The target was the halobacterial output domain-containing protein from Halopelagius, with the sequence: MNSPNENSNYRPSVAVVEHVAEHLDSDPLALKPLSNAIDPDVLDTFAETGSVAPDSELRFSYLGCDVVVFGDGRVQLSQADDAGDSSDRDE

The starting antibody Fv, numbered sequentially along each chain, was: VH: EVQLQQSGAELVKPGASVKISCKASGYDFTNYQMNWVKQSRGKSLEWIGYILPLIDFTNYNQRFKGKATLTVDKSSSTAYIQLNSLTSEDSAVYYCARSRYDATSGMDYWGQGTSVTVSS VL: DIVMTQTTSSLSASLGDRVTISCRASQDVDNYLNWYQQKPDGTVKLLLYYASRLASGVPSRFSGSGSGTDYSLTISNLEPEDIATYYCQQSDYRPLTFGGGTKLEIK

The predicted pose of the binder on its target:
Amino acid sequence: MNSPNENSNYRPSVAVVEHVAEHLDSDPLALKPLSNAIDPDVLDTFAETGSVAPDSELRFSYLGCDVVVFGDGRVQLSQADDAGDSSDRDE
Amino acid sequence: EVQLQQSGAELVKPGASVKISCKASGYDFTNYQMNWVKQSRGKSLEWIGYILPLIDFTNYNQRFKGKATLTVDKSSSTAYIQLNSLTSEDSAVYYCARSRYDATSGMDYWGQGTSVTVSS
Amino acid sequence: DIVMTQTTSSLSASLGDRVTISCRASQDVDNYLNWYQQKPDGTVKLLLYYASRLASGVPSRFSGSGSGTDYSLTISNLEPEDIATYYCQQSDYRPLTFGGGTKLEIK
């Protein structure tokens, strides 16, 4: 297990919700469900040990945040300009 | 340019199987979901499921579990649907359709459709 | 399953008209609602996604509105190429589900 921690109960789908809630200064339970943005099972399968290379990237938008999930289970939120207007994306 | 080119029409007997191909070009095949959609008699559309080529992840409409099997060949950028134990209810046009992982996106490019006719 | 209902199955209008096609979801789909155009030859094109966002290459005479359970597609200034069947589709819950379609004819 080479994710950001060695926790066998770690799920990237949960980590995404927690990171976005922290970024928005909100209760994770008050956020719209992650399933509205991406299949949580895709995230958790993507980050399973041996599924893809550890630095492989899966990118999506959730609640105005640009989210990156890595093959080793790390979660990052990227630049705020996507977060400012998710409903009016040019691309 | 994004293109999805499907294999040609199939005329088959009840109980047979058929495999339809959808060859993708003009984009990174592994980074998009490939959906399959059934249209009976040109009236209603039914989502069969999707496959994500990057990790061979499949998600099926429960109604099609056991009927349909979704696969990909990443080296040829081709998605497949296999339909088993065909009956007259399986006669339809079958579409492949690309989508992003992002649920805010639609199925933004569609194949031309493949007609399957099951007749005795 | 979320049932998507398009109560108008067919509709006739004149060139230059403005038409509105309705779609109702059996539960709130939170704007995860797409619209597709299927031409008579069977080709399918995404028109709108996320209720109101215009897909690439789609003319601005197409627009979408609505929220919750009630959504609409509006086509202004009808043109001959708009002869098609229009489908709504929700992507909030699996399985993804489509409306029954609204066939548009130009008289």

All structures and effects on binding were computed predictions rather than measurements.

The first variant carried heavy-chain T104M, in CDR-H3. The starting design, which served as the initial reference, could not be placed reliably on the target, so the threonine had no assignable contacts. Predicted binding was impaired. The variant could not be placed either, which left the loss unexplained, and the methionine was discarded.

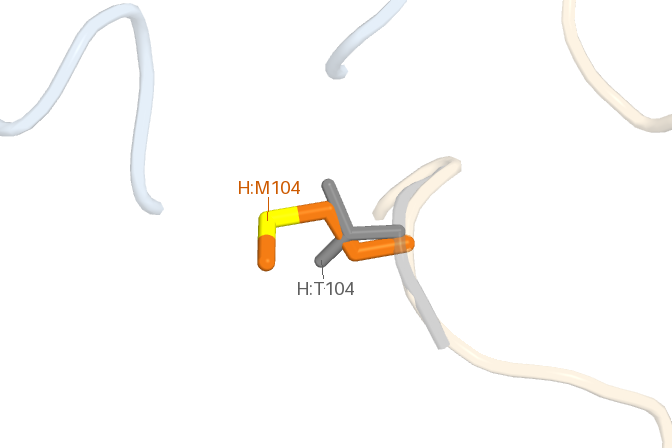
Heavy-chain T104M is shown with the old side chain in gray and the new in orange; target residues, blue in other close-ups, are too distant to be drawn. Here and below, any dashes link polar atoms that lie close in one sampled model; only those that persist from model to model count as bonds in the text.

Heavy-chain N59K + light-chain D92Y altered CDR-H2 and CDR-L3, again at residues with no assignable contacts. This variant was predicted to bind more strongly and became the reference. It adopted a defined pose, in which heavy-chain K59 formed salt bridges with target D39 and D41 and light-chain Y92 lay against target N36. A positive charge plausibly suited the paired carboxylates, although this comparison could not divide the credit between the mutations.

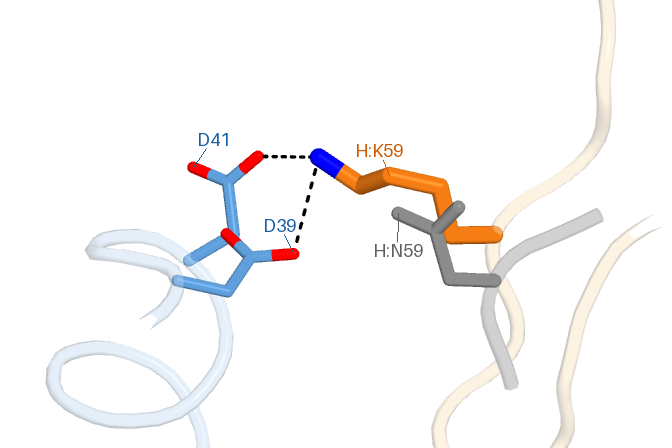
Heavy-chain N59K is shown with target D39 and D41.

Heavy-chain A103F + T104P changed adjacent CDR-H3 residues. The alanine had rested on target A37 and shared a backbone hydrogen bond with it, whereas the threonine had no stable partner. The variant bound better in the prediction, and both mutations were carried forward. Heavy-chain F103 and P104 only grazed target A37 and N36, respectively, but heavy-chain D102 now packed against target F60. The pair may have acted by reshaping the loop, since proline restricts the backbone.

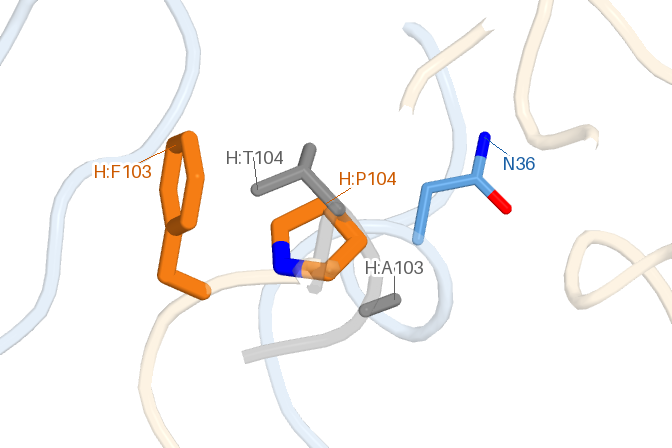
Heavy-chain A103F + T104P is shown near target N36, with the old binder laid onto the new pose.

Heavy-chain F57W + light-chain Y92F enlarged a CDR-H2 ring that had lain across target D41, V42 and T45, and removed the hydroxyl from the tyrosine beside target N36. As modelled, it looked like a far worse binder than the reference and was rejected. No reliable pose remained, so the loss could not be traced to either mutation.

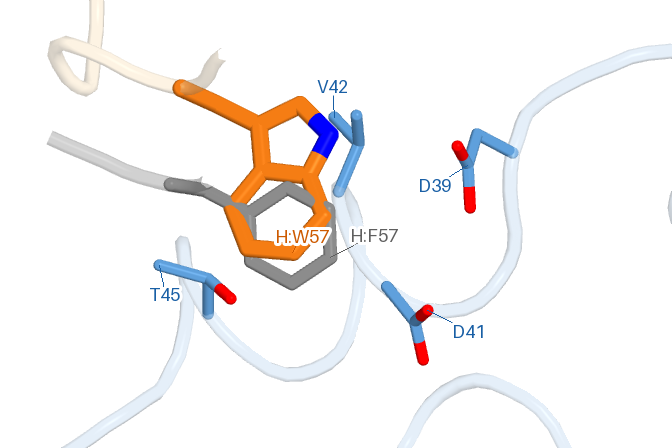
Heavy-chain F57W is shown with target D39, D41, V42 and T45.

Heavy-chain Q33F replaced a CDR-H1 glutamine that had made no consistent contact with the target. The computed verdict was favorable, and the variant became the reference. The phenylalanine packed against target V42, and heavy-chain F57 extended its contacts to target D39. Exchanging a polar amide for an aromatic ring probably helped to bury the hydrophobic valine on the target helix.

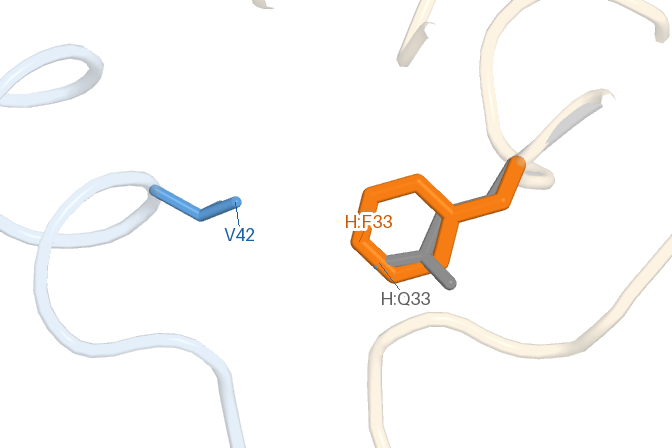
Heavy-chain Q33F is shown beside target V42.

In heavy-chain Y50N + light-chain R53H, the CDR-H2 tyrosine being replaced had hydrogen-bonded to target D39, while the CDR-L2 arginine had no regular partner. The prediction pointed to a loss of affinity, and neither mutation was kept. Neither new residue engaged the target steadily. Asparagine was probably too short to reach the aspartate, though a contribution from the light-chain mutation could not be excluded.

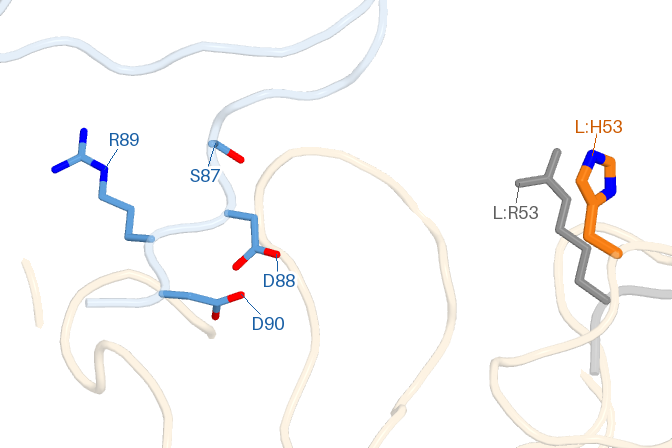
Light-chain R53H is shown with target S87, D88, R89 and D90.

Heavy-chain D102G + light-chain Y92F removed the CDR-H3 side chain that had packed against target F60, along with the hydroxyl of a tyrosine that by then both touched and hydrogen-bonded to target N36. Predicted binding was severely impaired, and the reference stood. The pose shifted, the glycine merely brushed target A37 and F60, and the phenylalanine retained its packing without the hydrogen bond. Weaker contacts and a more flexible loop may both have contributed.

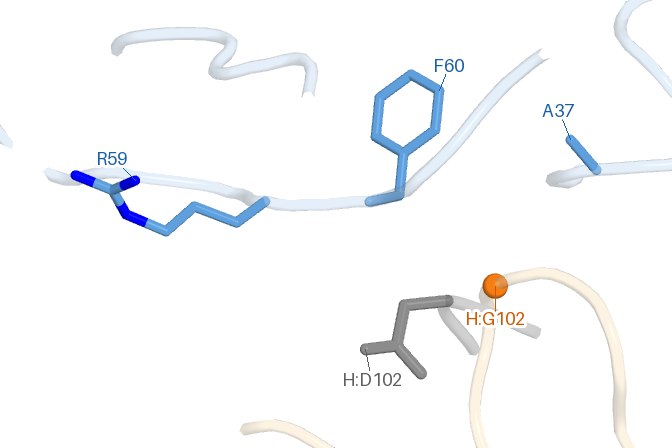
Heavy-chain D102G is shown with target A37, R59 and F60.

Heavy-chain F33M + I55S replaced the ring on target V42 and a CDR-H2 isoleucine that had rested against target T45 and F46. The variant was predicted to bind much more weakly than the reference and was dropped. It could no longer be positioned with confidence. A flexible methionine and a small, polar serine presumably covered this largely nonpolar surface poorly, but their effects were not separated.

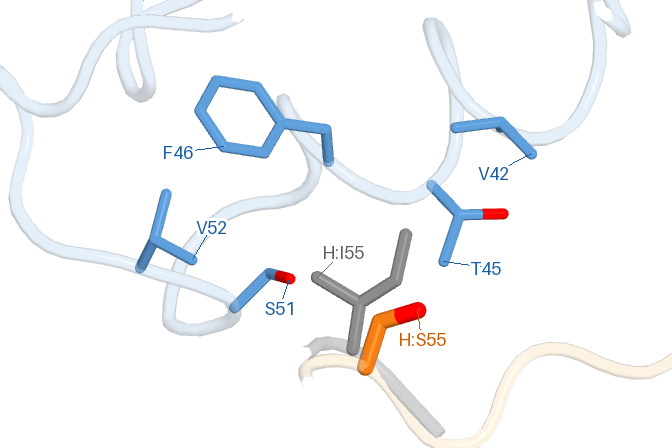
Heavy-chain I55S is shown with target V42, T45, F46, S51 and V52, with the variant laid onto the earlier design's pose.

Heavy-chain F57N + light-chain Y49D exchanged the ring spanning target D39, D41, V42 and T45, together with a framework tyrosine that had no lasting contact. The variant was computed to bind far worse and was set aside. In a shifted pose, the asparagine reached only target V42, the new aspartate found no partner, and heavy-chain L54 met target V52. Loss of the broad aromatic contact seemed the likelier cause, although it was not tested alone.

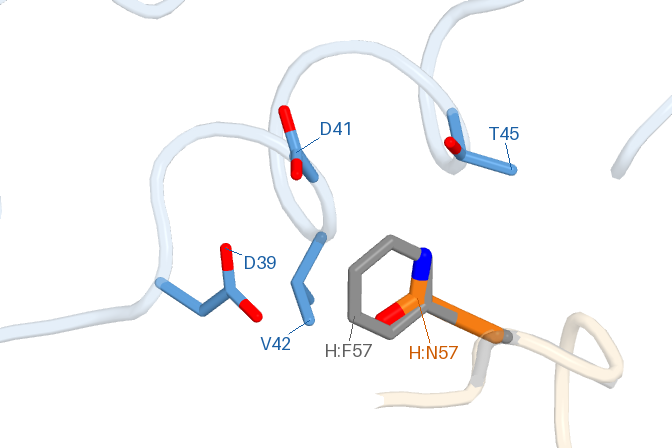
Heavy-chain F57N is shown with target D39, D41, V42 and T45.

Heavy-chain Y101R put a charged side chain in place of a CDR-H3 tyrosine that had packed against target I38 and L58. In the prediction it appeared a worse binder, so the tyrosine stayed. The arginine kept contact with target L58 but not I38. Hydrogen bonds appeared between the backbones of heavy-chain F103 and target A37, and from light-chain Y32 to the backbone of target N36. These apparently did not compensate for removing a ring well suited to aliphatic neighbors.

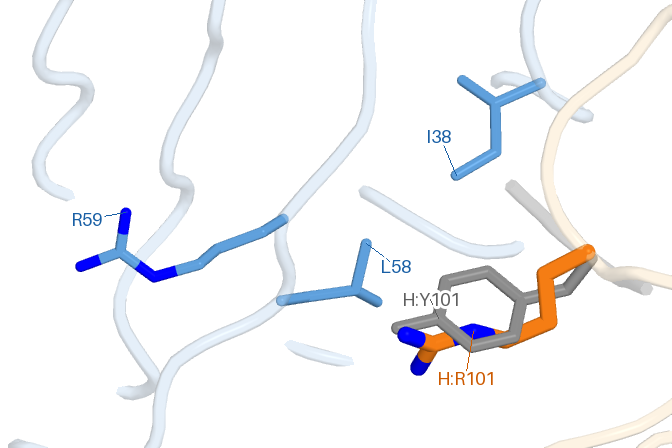
Heavy-chain Y101R is shown with target I38, L58 and R59.

Heavy-chain K59N + light-chain Y92F reverted the lysine that had bridged target D39 and D41, and changed the tyrosine that had packed against and hydrogen-bonded to target N36. The computed effect was strongly detrimental, and the reference was retained. A hydrogen bond to target D39 replaced the salt bridges, while the phenylalanine kept only its packing. Heavy-chain P104 gained contact with target A37, and heavy-chain L52 lost target V42. Lost charge pairing offered a plausible explanation, confounded by the missing hydroxyl.

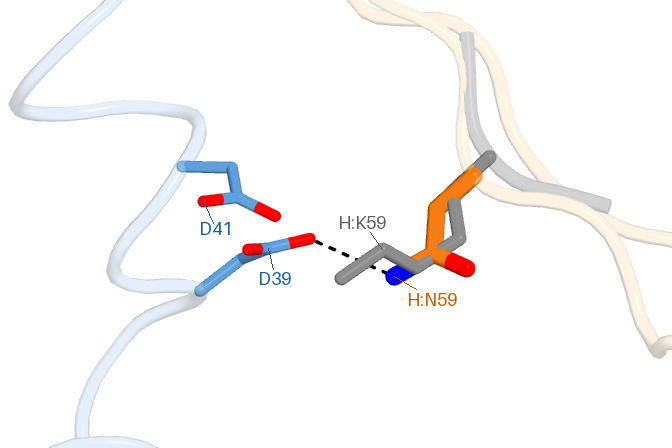
Heavy-chain K59N is shown beside target D39 and D41.

Heavy-chain Y50V + F57W altered both the hydrogen-bond donor to target D39 and the ring lying over target D39, D41, V42 and T45. The prediction signalled a large loss of affinity, and the pair was rejected. Tryptophan touched the same residues, but valine made no stable contact. Heavy-chain L52 also parted from target V42, and heavy-chain K59 from target D41, although heavy-chain Y101 gained a hydrogen bond to the backbone of target R59. Together, the mutations appeared to disturb the surrounding CDR-H2 contacts.

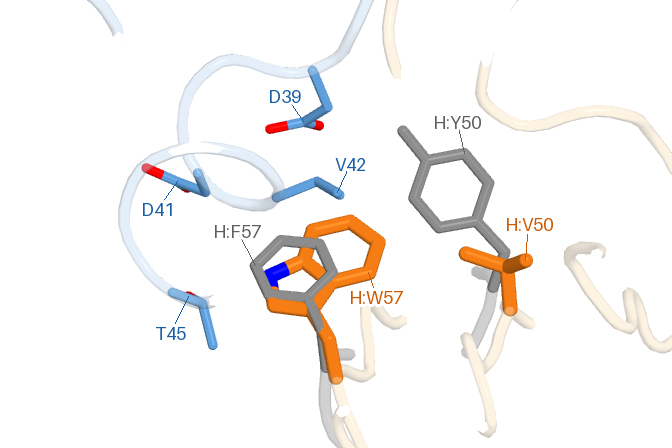
Heavy-chain Y50V + F57W is shown with target D39, D41, V42 and T45.

Heavy-chain L54W enlarged a CDR-H2 leucine that had packed against target F46. Predicted binding was improved, and this variant became the reference. The tryptophan retained that contact and also reached target L58, while light-chain Y32 gained a hydrogen bond to the backbone of target N36. The broad indole probably buried more hydrophobic surface by spanning the target's helix and strand.

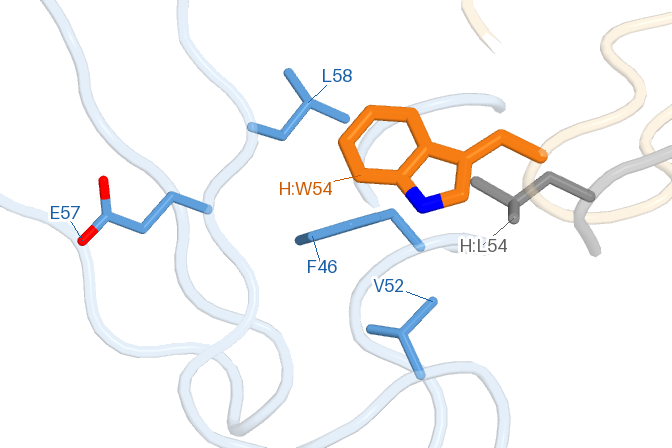
Heavy-chain L54W is shown with target F46, V52, E57 and L58.

Heavy-chain N31E + light-chain R53K changed residues in CDR-H1 and CDR-L2, neither of which had engaged the target consistently. The variant was expected to bind about as strongly as the reference and was not adopted. The glutamate had no stable partner and the lysine only skimmed target D90, consistent with both positions lying at the margin of the interface.

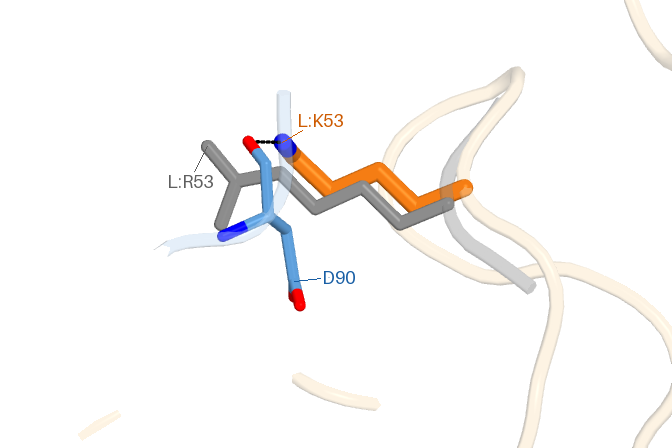
Light-chain R53K is shown near target D90.

Heavy-chain Y32S + Y109K replaced tyrosines in CDR-H1 and CDR-H3 that had no persistent contact with the target. As modelled, the variant bound worse, and both tyrosines were kept. The new residues were equally unengaged, so the contacts did not explain the result. One or both rings may have supported the binding loops from within the antibody.

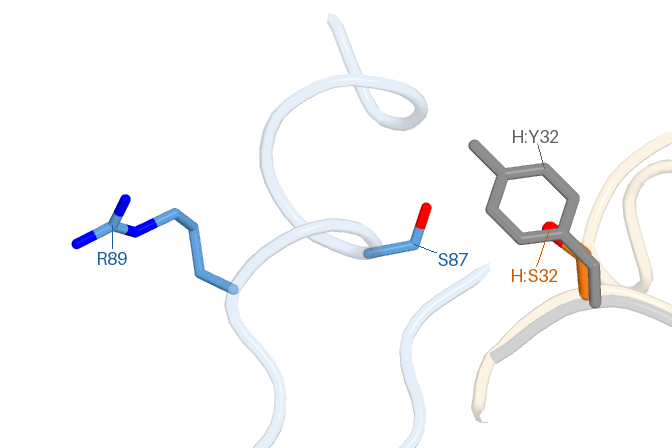
Heavy-chain Y32S is shown with target S87 and R89.

Heavy-chain F33G + F57L removed the ring on target V42 and substituted leucine for the ring covering target D39, D41, V42 and T45. It emerged from the prediction as a much poorer binder and was discarded. No dependable pose was obtained. Aromatic packing around target V42 may therefore have helped to anchor the antibody, though the share of each ring remained unknown.

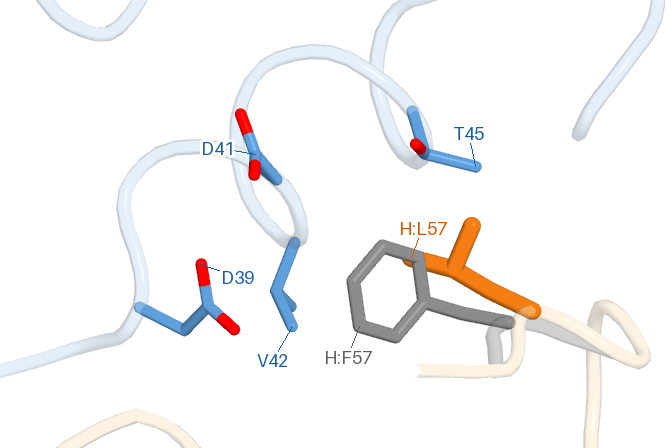
Heavy-chain F57L is shown with target D39, D41, V42 and T45, with the variant laid onto the earlier design's pose.

Heavy-chain Y50Q changed only the tyrosine that had hydrogen-bonded to target D39. The mutation was computed to be highly detrimental and was not retained. Glutamine made no steady contact, and heavy-chain F57 also lost its packing against target D39. Like asparagine and valine before it, glutamine probably lacked the reach and rigid bulk with which tyrosine presented a hydrogen-bond donor to the aspartate.

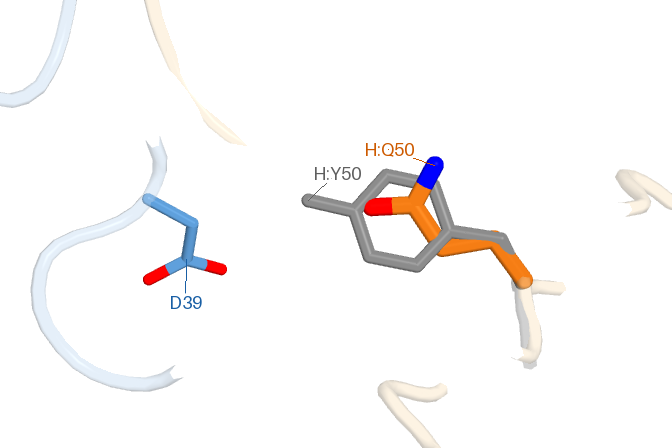
Heavy-chain Y50Q is shown beside target D39.

Light-chain Y92D restored the starting residue in CDR-L3, where the tyrosine of the current reference had packed against target N36 without a hydrogen bond. The prediction indicated little change in affinity, and the reference was kept. The aspartate hydrogen-bonded to the same asparagine, perhaps trading one modest interaction for another. This suggested that heavy-chain N59K had supplied most of the earlier joint gain, although the surrounding design had since changed.

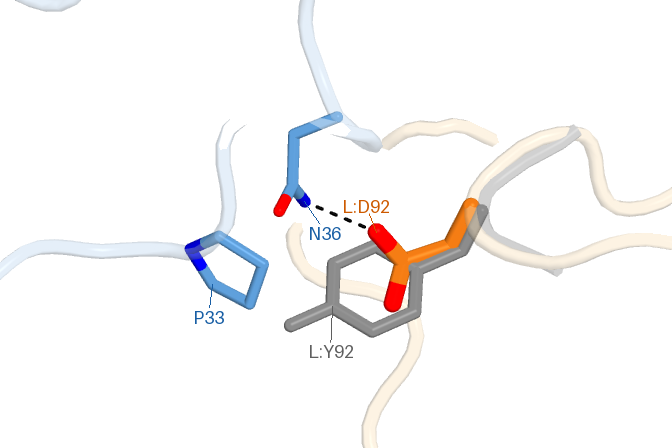
Light-chain Y92D is shown with target P33 and N36.

The best design overall therefore combined heavy-chain Q33F + L54W + N59K + A103F + T104P with light-chain D92Y. It had a confidently modelled interface and was predicted to bind far better than the starting design.

Its sequence was: VH: EVQLQQSGAELVKPGASVKISCKASGYDFTNYFMNWVKQSRGKSLEWIGYILPWIDFTKYNQRFKGKATLTVDKSSSTAYIQLNSLTSEDSAVYYCARSRYDFPSGMDYWGQGTSVTVSS VL: DIVMTQTTSSLSASLGDRVTISCRASQDVDNYLNWYQQKPDGTVKLLLYYASRLASGVPSRFSGSGSGTDYSLTISNLEPEDIATYYCQQSYYRPLTFGGGTKLEIK

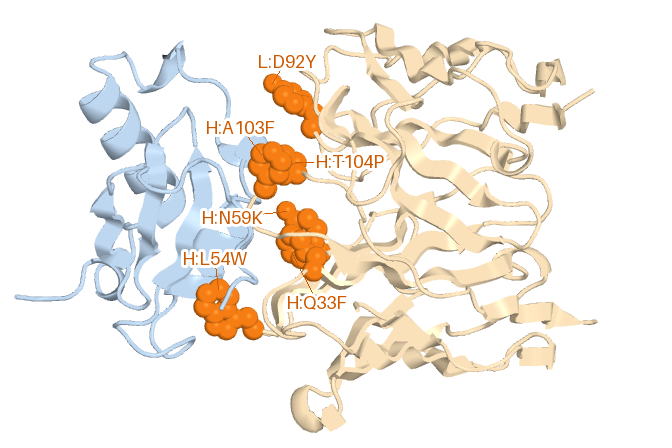
The whole final complex is shown with the target in pale blue, the binder in pale orange and the side chains that differ from the start as orange spheres.

Taken together, the predictions favored an interface carried mainly by CDR-H2, with large hydrophobic side chains over the target's nonpolar surface. Heavy-chain F33, L52 and F57 gathered around target V42, heavy-chain I55 covered target T45 and F46, heavy-chain W54 spanned target F46 and L58, and heavy-chain Y101 lay on target I38 and L58. At the adjoining acidic site, they favored a lysine at heavy-chain position 59 to pair with target D39 and D41, and a tyrosine at heavy-chain position 50 to hydrogen-bond to target D39. Heavy-chain F103 and P104 were preferred as a pair, possibly for setting heavy-chain D102 against target F60. Light-chain D30 formed a salt bridge with target K32, and light-chain Y32 and Y92 met target N36, with aspartate serving about as well at position 92.

The predictions disfavored replacing heavy-chain Y50 with a shorter side chain or heavy-chain Y101 with arginine. They also disfavored every combination that altered heavy-chain F33, I55, F57, K59 or D102, or introduced light-chain F92, although none of those mutations was isolated. Even the loss of heavy-chain Y32 and Y109, which lacked steady target contacts, carried a predicted cost. The preferred binder thus covered the target's hydrophobic patch with aromatic rings while keeping a positive charge and a tyrosine hydroxyl at its acidic edge.